# Antibody Fv substitutions against a Haladaptatus DUF7344 protein

The target was a DUF7344 domain-containing protein from Haladaptatus, possibly a single domain of it.

Target sequence: MTNSPNVSDDTTAQLDQIFDILAHNHRRHALSYLIARDDGVASITELLECVGESAPDGVTGDTDSESTKNLQLSLTHIHLPKMDAAGIIDYDTRSETAHYHETRRLEQYLALAEKIGVQG

Starting Fv, with VH and VL each numbered sequentially: VH: EVQLVESGAEVKKPGASVKVSCKASGYTFSYYAIHWVRQAPGQRLEWMGWIATELDYTKYSQKFQDRVTITRDTSASTAYMELSSLRSEDTAIYYCARTKTRSLFITFFVGARALHYWGQGTLVTVSS VL: QSALTQPASVSGSPGQSITISCTGTSSKSVSFVFVSWFQQHPGKAPKLMLYDAKRRASGVSSRFSGSKSGNTASLTISGLQAEDEADYYCSSPGSDTPRVFGGGTKLTVL

Predicted starting complex, target first:
Amino acid sequence: MTNSPNVSDDTTAQLDQIFDILAHNHRRHALSYLIARDDGVASITELLECVGESAPDGVTGDTDSESTKNLQLSLTHIHLPKMDAAGIIDYDTRSETAHYHETRRLEQYLALAEKIGVQG
Amino acid sequence: EVQLVESGAEVKKPGASVKVSCKASGYTFSYYAIHWVRQAPGQRLEWMGWIATELDYTKYSQKFQDRVTITRDTSASTAYMELSSLRSEDTAIYYCARTKTRSLFITFFVGARALHYWGQGTLVTVSS
Amino acid sequence: QSALTQPASVSGSPGQSITISCTGTSSKSVSFVFVSWFQQHPGKAPKLMLYDAKRRASGVSSRFSGSKSGNTASLTISGLQAEDEADYYCSSPGSDTPRVFGGGTKLTVL
Repeated sequence: MTNSPNVSDDTTAQLDQIFDILAHNHRRHALSYLIARDDGVASITELLECVGESAPDGVTGDTDSESTKNLQLSLTHIHLPKMDAAGIIDYDTRSETAHYHETRRLEQYLALAEKIGVQG
Repeated sequence: EVQLVESGAEVKKPGASVKVSCKASGYTFSYYAIHWVRQAPGQRLEWMGWIATELDYTKYSQKFQDRVTITRDTSASTAYMELSSLRSEDTAIYYCARTKTRSLFITFFVGARALHYWGQGTLVTVSS
Repeated sequence: QSALTQPASVSGSPGQSITISCTGTSSKSVSFVFVSWFQQHPGKAPKLMLYDAKRRASGVSSRFSGSKSGNTASLTISGLQAEDEADYYCSSPGSDTPRVFGGGTKLTVL
């Protein structure tokens, strides 16, 4: 068994991993926010606010506190750990921060999804 | 030395179109988005749109989307903003601007990146 | 309604500190993470002074500092100098357009 992956196999595995990460809107929003930050760093509080309020669909009003708690739980226990395990971010649970690692292909796919009208 | 050099002042009649160029130098043109911002005399700055130059992907302000077209010519390191159906209230200085970090096109936060580098501005006067 | 409100003018004497406010209409703080501040002298293009609320742009003096609290961002200029006399604009992501600018504040140095 070789640990020297041929280019084709690494590309396919990385692509599948990127699509898995991008398959959820909350992960796409969190990554979009992180990518927008100059240093690629955000606190969990900032990510929660972004994901909970940055949907541009115009639904405004009081944030449902139960929905906010559910979002916080899924972000901290599911989404951030998943992105960390994929190597897309470093998620530091002690400092409650996330640090995005530049992933050119992921950014291209986010942009292409928007260009072809995934949002409408 | 990052530089953005815009085309010269223009005088137009109502109903005409104008196309302002923004020639970039001192960096790899395709790596960075170009934004267009205008300022009518004595008024605030107003964002018009941007282009992610690598992908030829554009986004326009809702106010201008029916009249503005932003393009680029990568071989000339030049971006263009064309505004059609000009009115007297389109009299303004038109600026191109660039972010400092490498642009990639995320429309959720396309406006989040700061505009570190600016062209000198192009005065467009629309009068009958 | 304007998305960003600034005072029309502020003034100060050399050596003093002044603060320019920028108040938005949104109650959420996420848009104010991305507040930028521009200085504009007459006949010149805007110059970025601060971005991401409090980060100084390259070559900008440490006399310029920024903060945010709730739906208000602030630019503070300490050790005021004659060259600081200019118009100052805040800017943030907007709800109807990706970026909005405040109406501007004329700073006069007496």

All structures and binding effects here were computed, not measured, so they may be mistaken.

## Step 1: VL Arg55→Leu

VL Arg55→Leu left predicted affinity essentially unchanged. The CDR-L2 arginine had formed a salt bridge with target Asp39, whereas leucine found no lasting partner. That ion pair was apparently dispensable, as solvent-exposed ones often are. The starting design remained the parent.

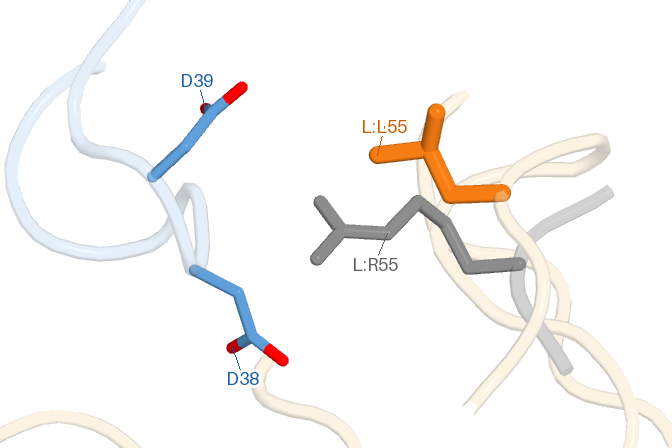
VL Arg55→Leu near target Asp38 and Asp39, with the old side chain gray, the new one orange and target residues blue. The close-ups each come from a single predicted structure, whose polar contacts are dashed; the description keeps to bonds found in a majority of the models.

## Step 2: VH Thr107→Asn

With VH Thr107→Asn, the modelled interaction got neither stronger nor weaker. In CDR-H3, threonine had rested against target Glu114 and hydrogen-bonded to it, while asparagine made no consistent contact. New hydrogen bonds from VL Ser29 to target Glu53 may have offset the loss. The substitution was not kept.

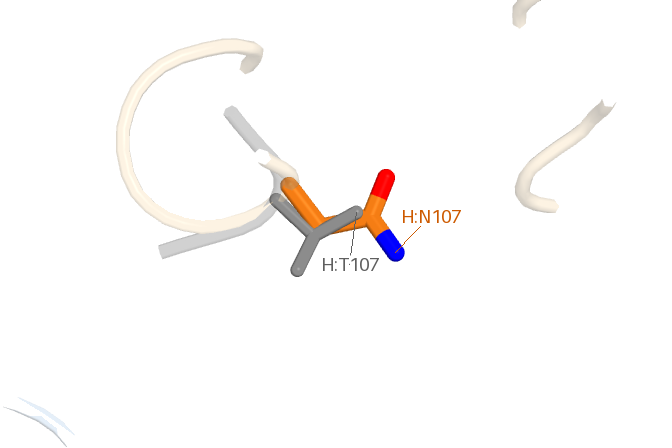
VH Thr107→Asn, with the old binder laid onto the new pose and no target residue close enough to draw.

## Step 3: VH Phe108→Ser / VL Tyr51→Lys / VL Arg55→Asn

The combination VH Phe108→Ser / VL Tyr51→Lys / VL Arg55→Asn outperformed the parent in silico and replaced it. VH position 108 traded packing against target His29 for a backbone hydrogen bond to target Glu114. In the VL framework, Lys51 kept the tyrosine's contact with target Asp38 and added a salt bridge. VL Asn55 gave up the salt bridge to target Asp39 and only grazed Arg37.

A lysine beside two target aspartates made chemical sense, but none of these substitutions was tested alone.

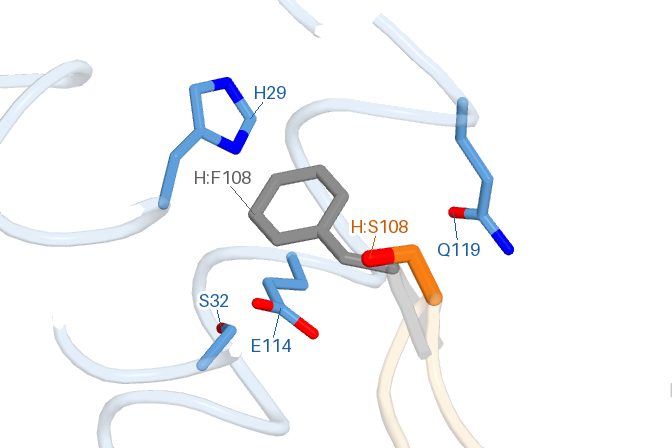
VH Phe108→Ser with target His29, Ser32, Glu114 and Gln119.

## Step 4: VL Val33→His

VL Val33→His was expected to enhance affinity, and it was carried forward. This CDR-L1 valine had touched only target Tyr33. Histidine kept that contact, reached target Glu46 and hydrogen-bonded to Glu49, while its backbone bonded to Arg37. A ring able to both pack and donate a hydrogen bond probably suited this mixed aromatic and acidic patch.

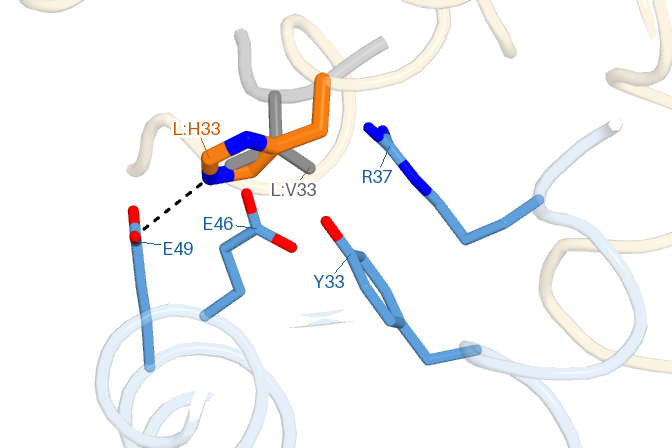
VL Val33→His among target Tyr33, Arg37, Glu46 and Glu49.

## Step 5: VH Phe105→Val / VL Ser29→His

The pair VH Phe105→Val / VL Ser29→His performed on a par with the parent in silico. Either side chain at VH 105 merely brushed target Ala111. VL His29 lost serine's hydrogen bond to target Glu49 but kept the backbone bond to Glu53. Neither original side chain seemed critical at this stage, and the parent stayed.

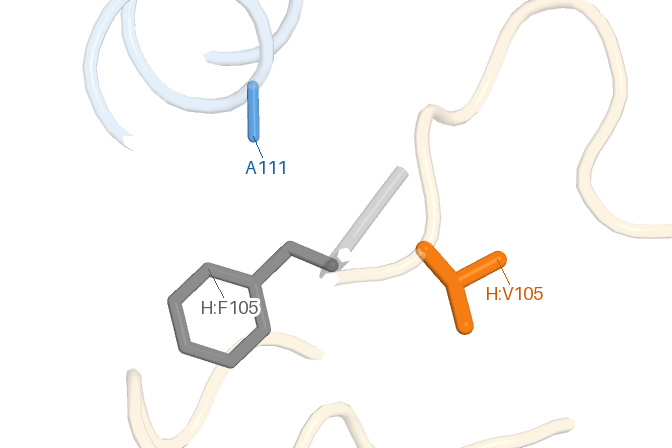
VH Phe105→Val beside target Ala111.

## Step 6: VH Tyr31→Phe

VH Tyr31→Phe made no appreciable difference to predicted binding. Neither ring held a contact with the target from this CDR-H1 position, so removing the hydroxyl presumably cost nothing. Tyrosine was retained.

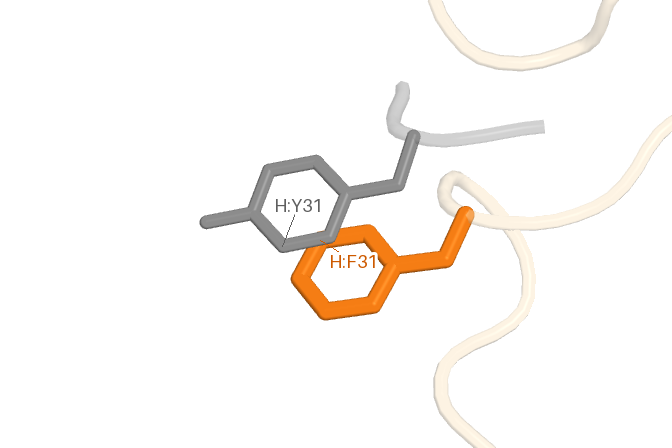
VH Tyr31→Phe, with no target residue near enough to be shown.

## Step 7: VL Asp52→Tyr

The modelled interaction got weaker with VL Asp52→Tyr. Like the CDR-L2 aspartate, tyrosine lay against target Arg37 and hydrogen-bonded to the Asp38 backbone. It also added a bond to target Asp38 and removed a like-charge pairing with Asp39, so the local contacts did not explain the result.

The cost may have arisen in CDR-L1, where VL Val30 lost target Tyr33 and VL His33 lost target Arg37 and Glu46, although it gained Cys50. Aspartate stayed.

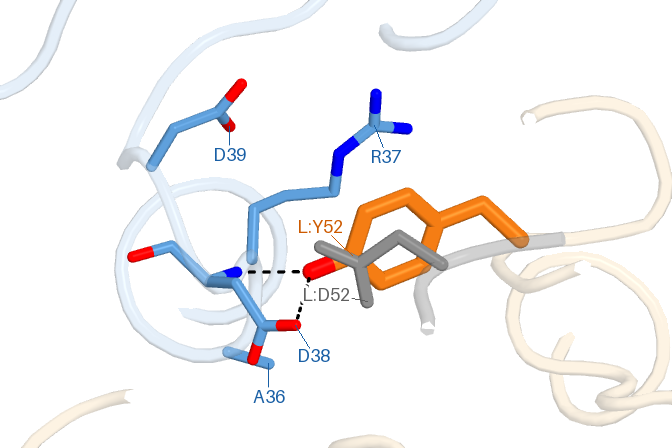
VL Asp52→Tyr alongside target Ala36, Arg37, Asp38 and Asp39.

## Step 8: VH Ser103→Thr / VH Phe105→Arg / VL Phe34→Tyr

The substitutions VH Ser103→Thr / VH Phe105→Arg / VL Phe34→Tyr were predicted to destabilize the complex severely. The two VH positions lost their faint contacts with target Arg104 and Ala111, respectively. In CDR-L1, Tyr34 still met target Tyr33 and Ala36 but no longer Arg37.

CDR-H3 also lost contacts with target Tyr33, Ile35 and Glu114, suggesting a wider disturbance that could not be assigned to one substitution. All three were discarded.

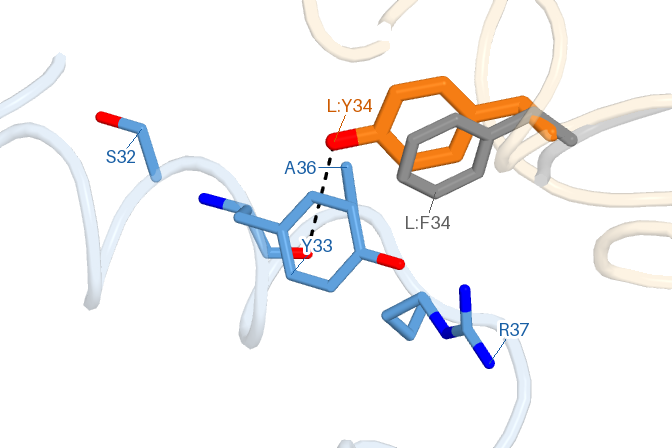
VL Phe34→Tyr with target Ser32, Tyr33, Ala36 and Arg37.

## Step 9: VH Leu104→Ile

Predicted affinity held level after VH Leu104→Ile. Leucine had lain against target Ile35 and Glu107, and isoleucine lay against Ile35 and Ala36. The site apparently accepted either branching pattern in an aliphatic side chain. The parent kept leucine.

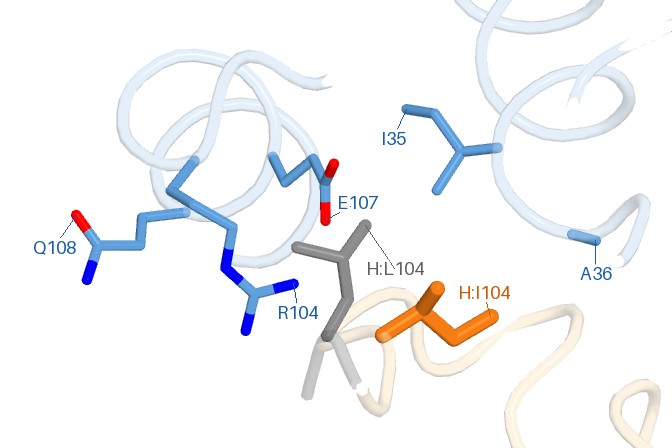
VH Leu104→Ile near target Ile35, Ala36, Arg104, Glu107 and Gln108.

## Step 10: VH Tyr57→Pro / VL Phe34→Tyr

VH Tyr57→Pro / VL Phe34→Tyr underperformed in silico and was dropped. VH position 57 had no persistent target contact before or after. However, its CDR-H2 neighbor Glu54 lost a salt bridge to target Arg104, perhaps because proline altered the loop.

As in step 8, VL Tyr34 lost target Arg37, and VH Phe109 lost target Tyr33. The repetition hinted that the extra hydroxyl fitted poorly, though it was never tested alone.

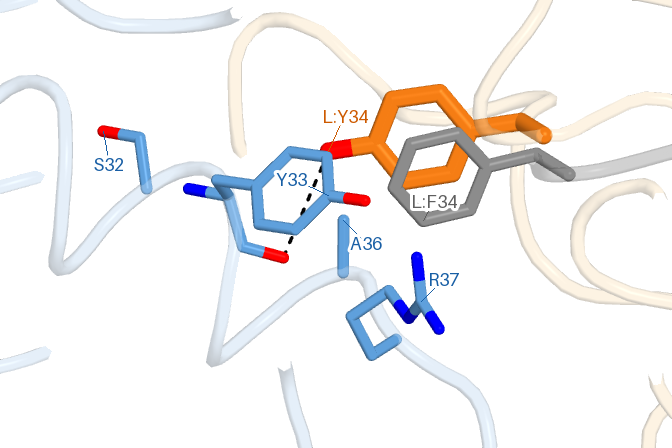
VL Phe34→Tyr against target Ser32, Tyr33, Ala36 and Arg37.

## Step 11: VH Arg113→Lys

VH Arg113→Lys was predicted to stabilize the complex, giving a new parent. Both CDR-H3 side chains hydrogen-bonded to the backbone of target Ile35, but lysine also settled against Ala36. Its smaller charged end may have fitted better among the carbonyls at the end of this target helix.

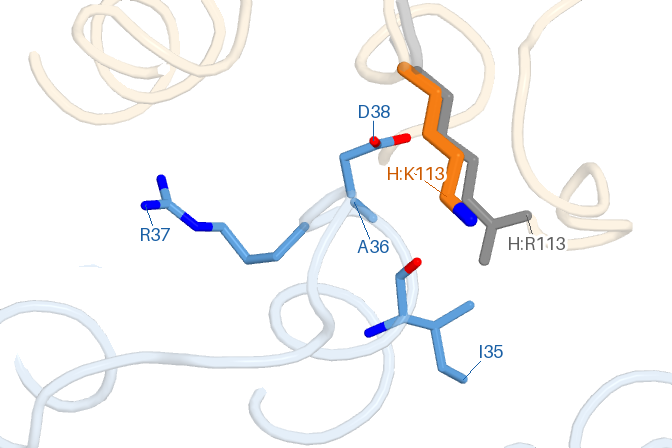
VH Arg113→Lys next to target Ile35, Ala36, Arg37 and Asp38.

## Step 12: VH Ile106→Leu / VH Phe109→His

With VH Ile106→Leu / VH Phe109→His, the modelled interaction got stronger, and both were carried forward. Isoleucine had only skimmed target Ala111 and Glu114. Leucine nestled against both, plus Ile35 and Leu110, plausibly because its more distant branch point reached further into this largely nonpolar patch.

VH His109 kept phenylalanine's packing with target Ser32 and Ala36, gave up Tyr33 and Cys50, and hydrogen-bonded to the side chain and backbone of Ser32. Nearby, VH Ala112 gained contact with target Ala36, and VH Lys113 bonded to the target Arg37 backbone. Each substitution's share remained unresolved.

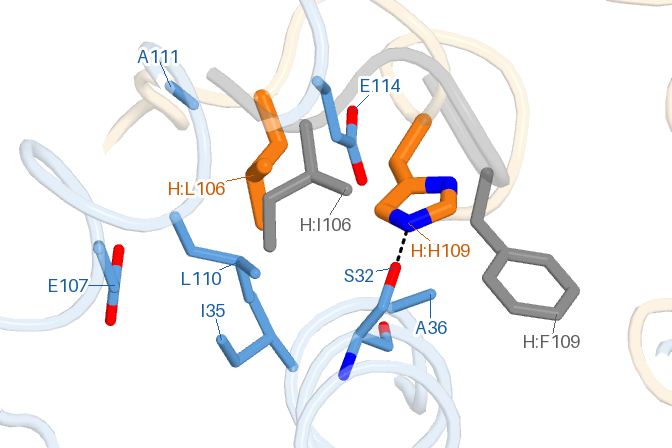
VH Ile106→Leu / VH Phe109→His with target Ser32, Ile35, Ala36, Leu110, Ala111 and Glu114.

## Step 13: VH Ala112→Gly

VH Ala112→Gly was expected to reduce affinity. Alanine had sat against target Ala36, which glycine hardly reached. Further along CDR-H3, Ser103 and Phe105 lost contacts with target Arg104. Removing the methyl probably sacrificed a close fit and made the loop more flexible. Alanine was retained.

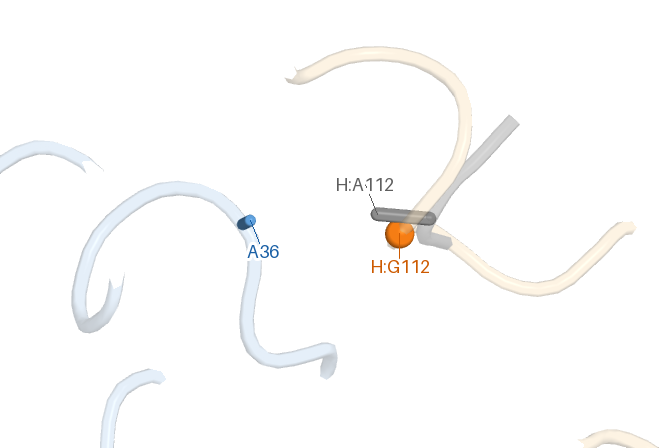
VH Ala112→Gly opposite target Ala36.

## Step 14: VH Leu106→Ile / VH His109→Pro / VL Lys28→Asp

The variant VH Leu106→Ile / VH His109→Pro / VL Lys28→Asp underperformed badly in silico. The pose shifted, and VH Ile106 kept only a trace of contact with target Glu114. VH Pro109 lost histidine's hydrogen bonds to target Ser32 and its packing with Ser32 and Ala36. VL Asp28 put a negative charge near target Glu53, which lysine had lightly touched.

Lost packing, a constrained backbone and charge repulsion could each have contributed. The parent was unchanged.

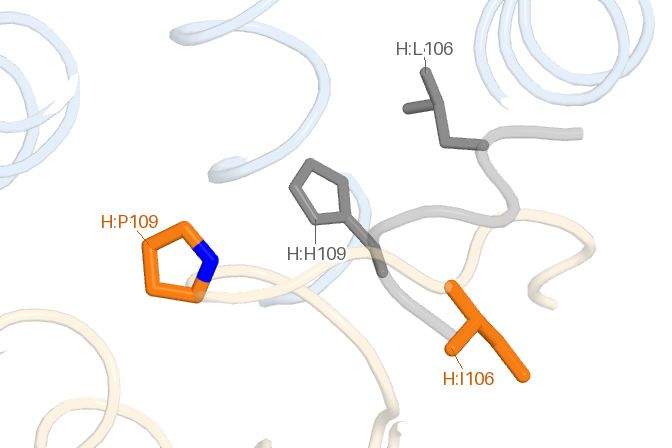
VH Leu106→Ile / VH His109→Pro, with the old binder laid onto the new pose and no target residue within drawing range.

## Step 15: VH His109→Leu

VH His109→Leu was predicted neither to stabilize nor to destabilize the complex. Leucine could not reproduce the hydrogen bonds to target Ser32, but it kept the packing with Ser32 and Ala36 and added Ile35. Those bonds therefore looked replaceable by nonpolar contact. Histidine stayed in the parent.

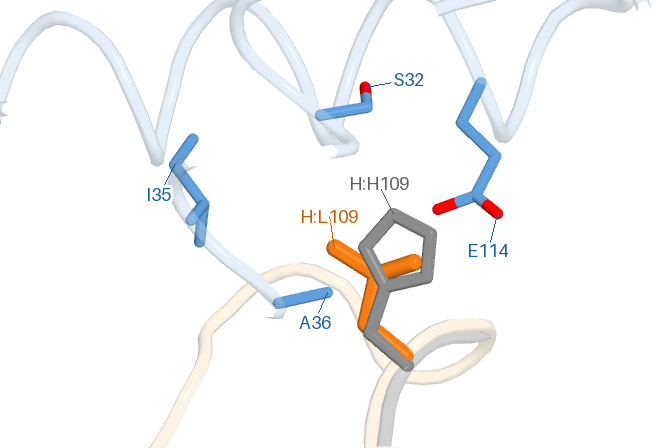
VH His109→Leu near target Ser32, Ile35, Ala36 and Glu114.

## Step 16: VH His116→Tyr

Predicted affinity fell with VH His116→Tyr. At the end of CDR-H3, histidine had hydrogen-bonded to target Asp38, whereas tyrosine formed no stable contact. VH Ala112 and Lys113 also lost packing with target Ala36 and Arg37, respectively. The longer side chain was probably unable to place its donor suitably, and it was not kept.

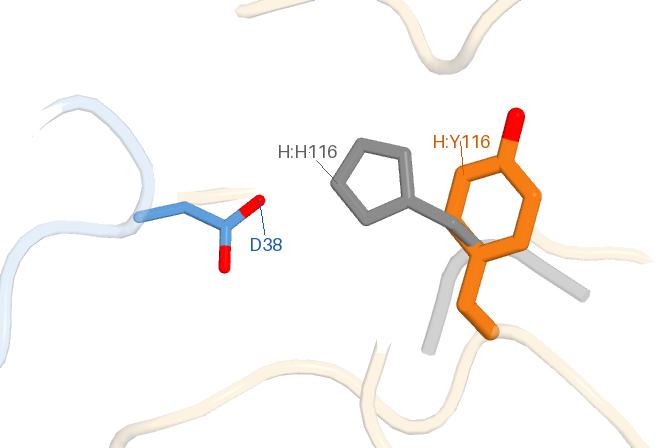
VH His116→Tyr beside target Asp38.

## Step 17: VH Lys113→Glu / VL Phe34→His

VH Lys113→Glu / VL Phe34→His was expected to reduce affinity sharply. No reliable binding arrangement emerged, so new contacts could not be read. In the parent, lysine had bonded to the backbone of target Ile35 and Arg37, and phenylalanine had covered target Tyr33, Ala36 and Arg37.

Glutamate would be unable to donate those bonds and would bring negative charge toward target Asp38, while histidine would make a packing site more polar. Either could have been responsible, and both were rejected.

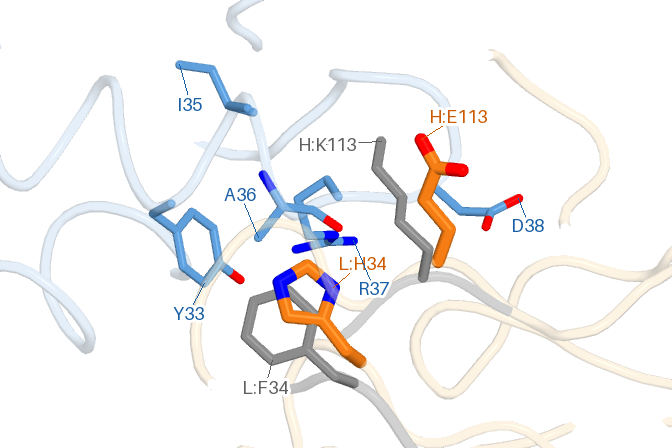
VH Lys113→Glu / VL Phe34→His, laid onto the earlier design's pose, with target Tyr33, Ile35, Ala36, Arg37 and Asp38.

## The resulting design and what the predictions favor

The best design came from step 12. It far outperformed the start in silico, and its interface was modelled with confidence. It carried VH Ile106→Leu / Phe108→Ser / Phe109→His / Arg113→Lys and VL Val33→His / Tyr51→Lys / Arg55→Asn.

Final Fv: VH: EVQLVESGAEVKKPGASVKVSCKASGYTFSYYAIHWVRQAPGQRLEWMGWIATELDYTKYSQKFQDRVTITRDTSASTAYMELSSLRSEDTAIYYCARTKTRSLFLTSHVGAKALHYWGQGTLVTVSS VL: QSALTQPASVSGSPGQSITISCTGTSSKSVSFHFVSWFQQHPGKAPKLMLKDAKNRASGVSSRFSGSKSGNTASLTISGLQAEDEADYYCSSPGSDTPRVFGGGTKLTVL

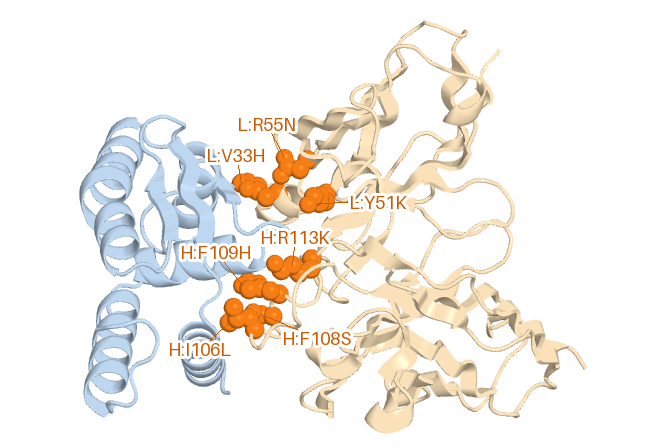
The whole final complex, with the target pale blue, the binder pale orange and side chains that differ from the start as orange spheres.

The predictions favored close packing around target Ser32, Ile35 and Ala36, mostly from CDR-H3. The preferred design had leucine at VH 106 reaching target Leu110 and Ala111, histidine or leucine at VH 109, and alanine at VH 112. VL Phe34 covered neighboring target Tyr33 and Arg37.

Around that center, they favored well-placed donors and complementary charges. VH Lys113 met the backbone of target Ile35 and Arg37, VH His116 and VL Lys51 met target Asp38, and VL His33 met target Tyr33 and Glu49. VH Ser108 bonded to target Glu114, while VH Glu54 and VL Asp52 paired with target Arg104 and Arg37, respectively. VH 31, 104 and 107 and VL 55 tolerated the single substitutions tried.

The clearest things to avoid were glycine at VH 112 and tyrosine at VH 116 or VL 52, each of which weakened predicted binding alone. More polar rings at VL 34, proline at VH 57 or 109, and acidic side chains at VH 113 or VL 28 also looked unfavorable, though that evidence came only from combinations.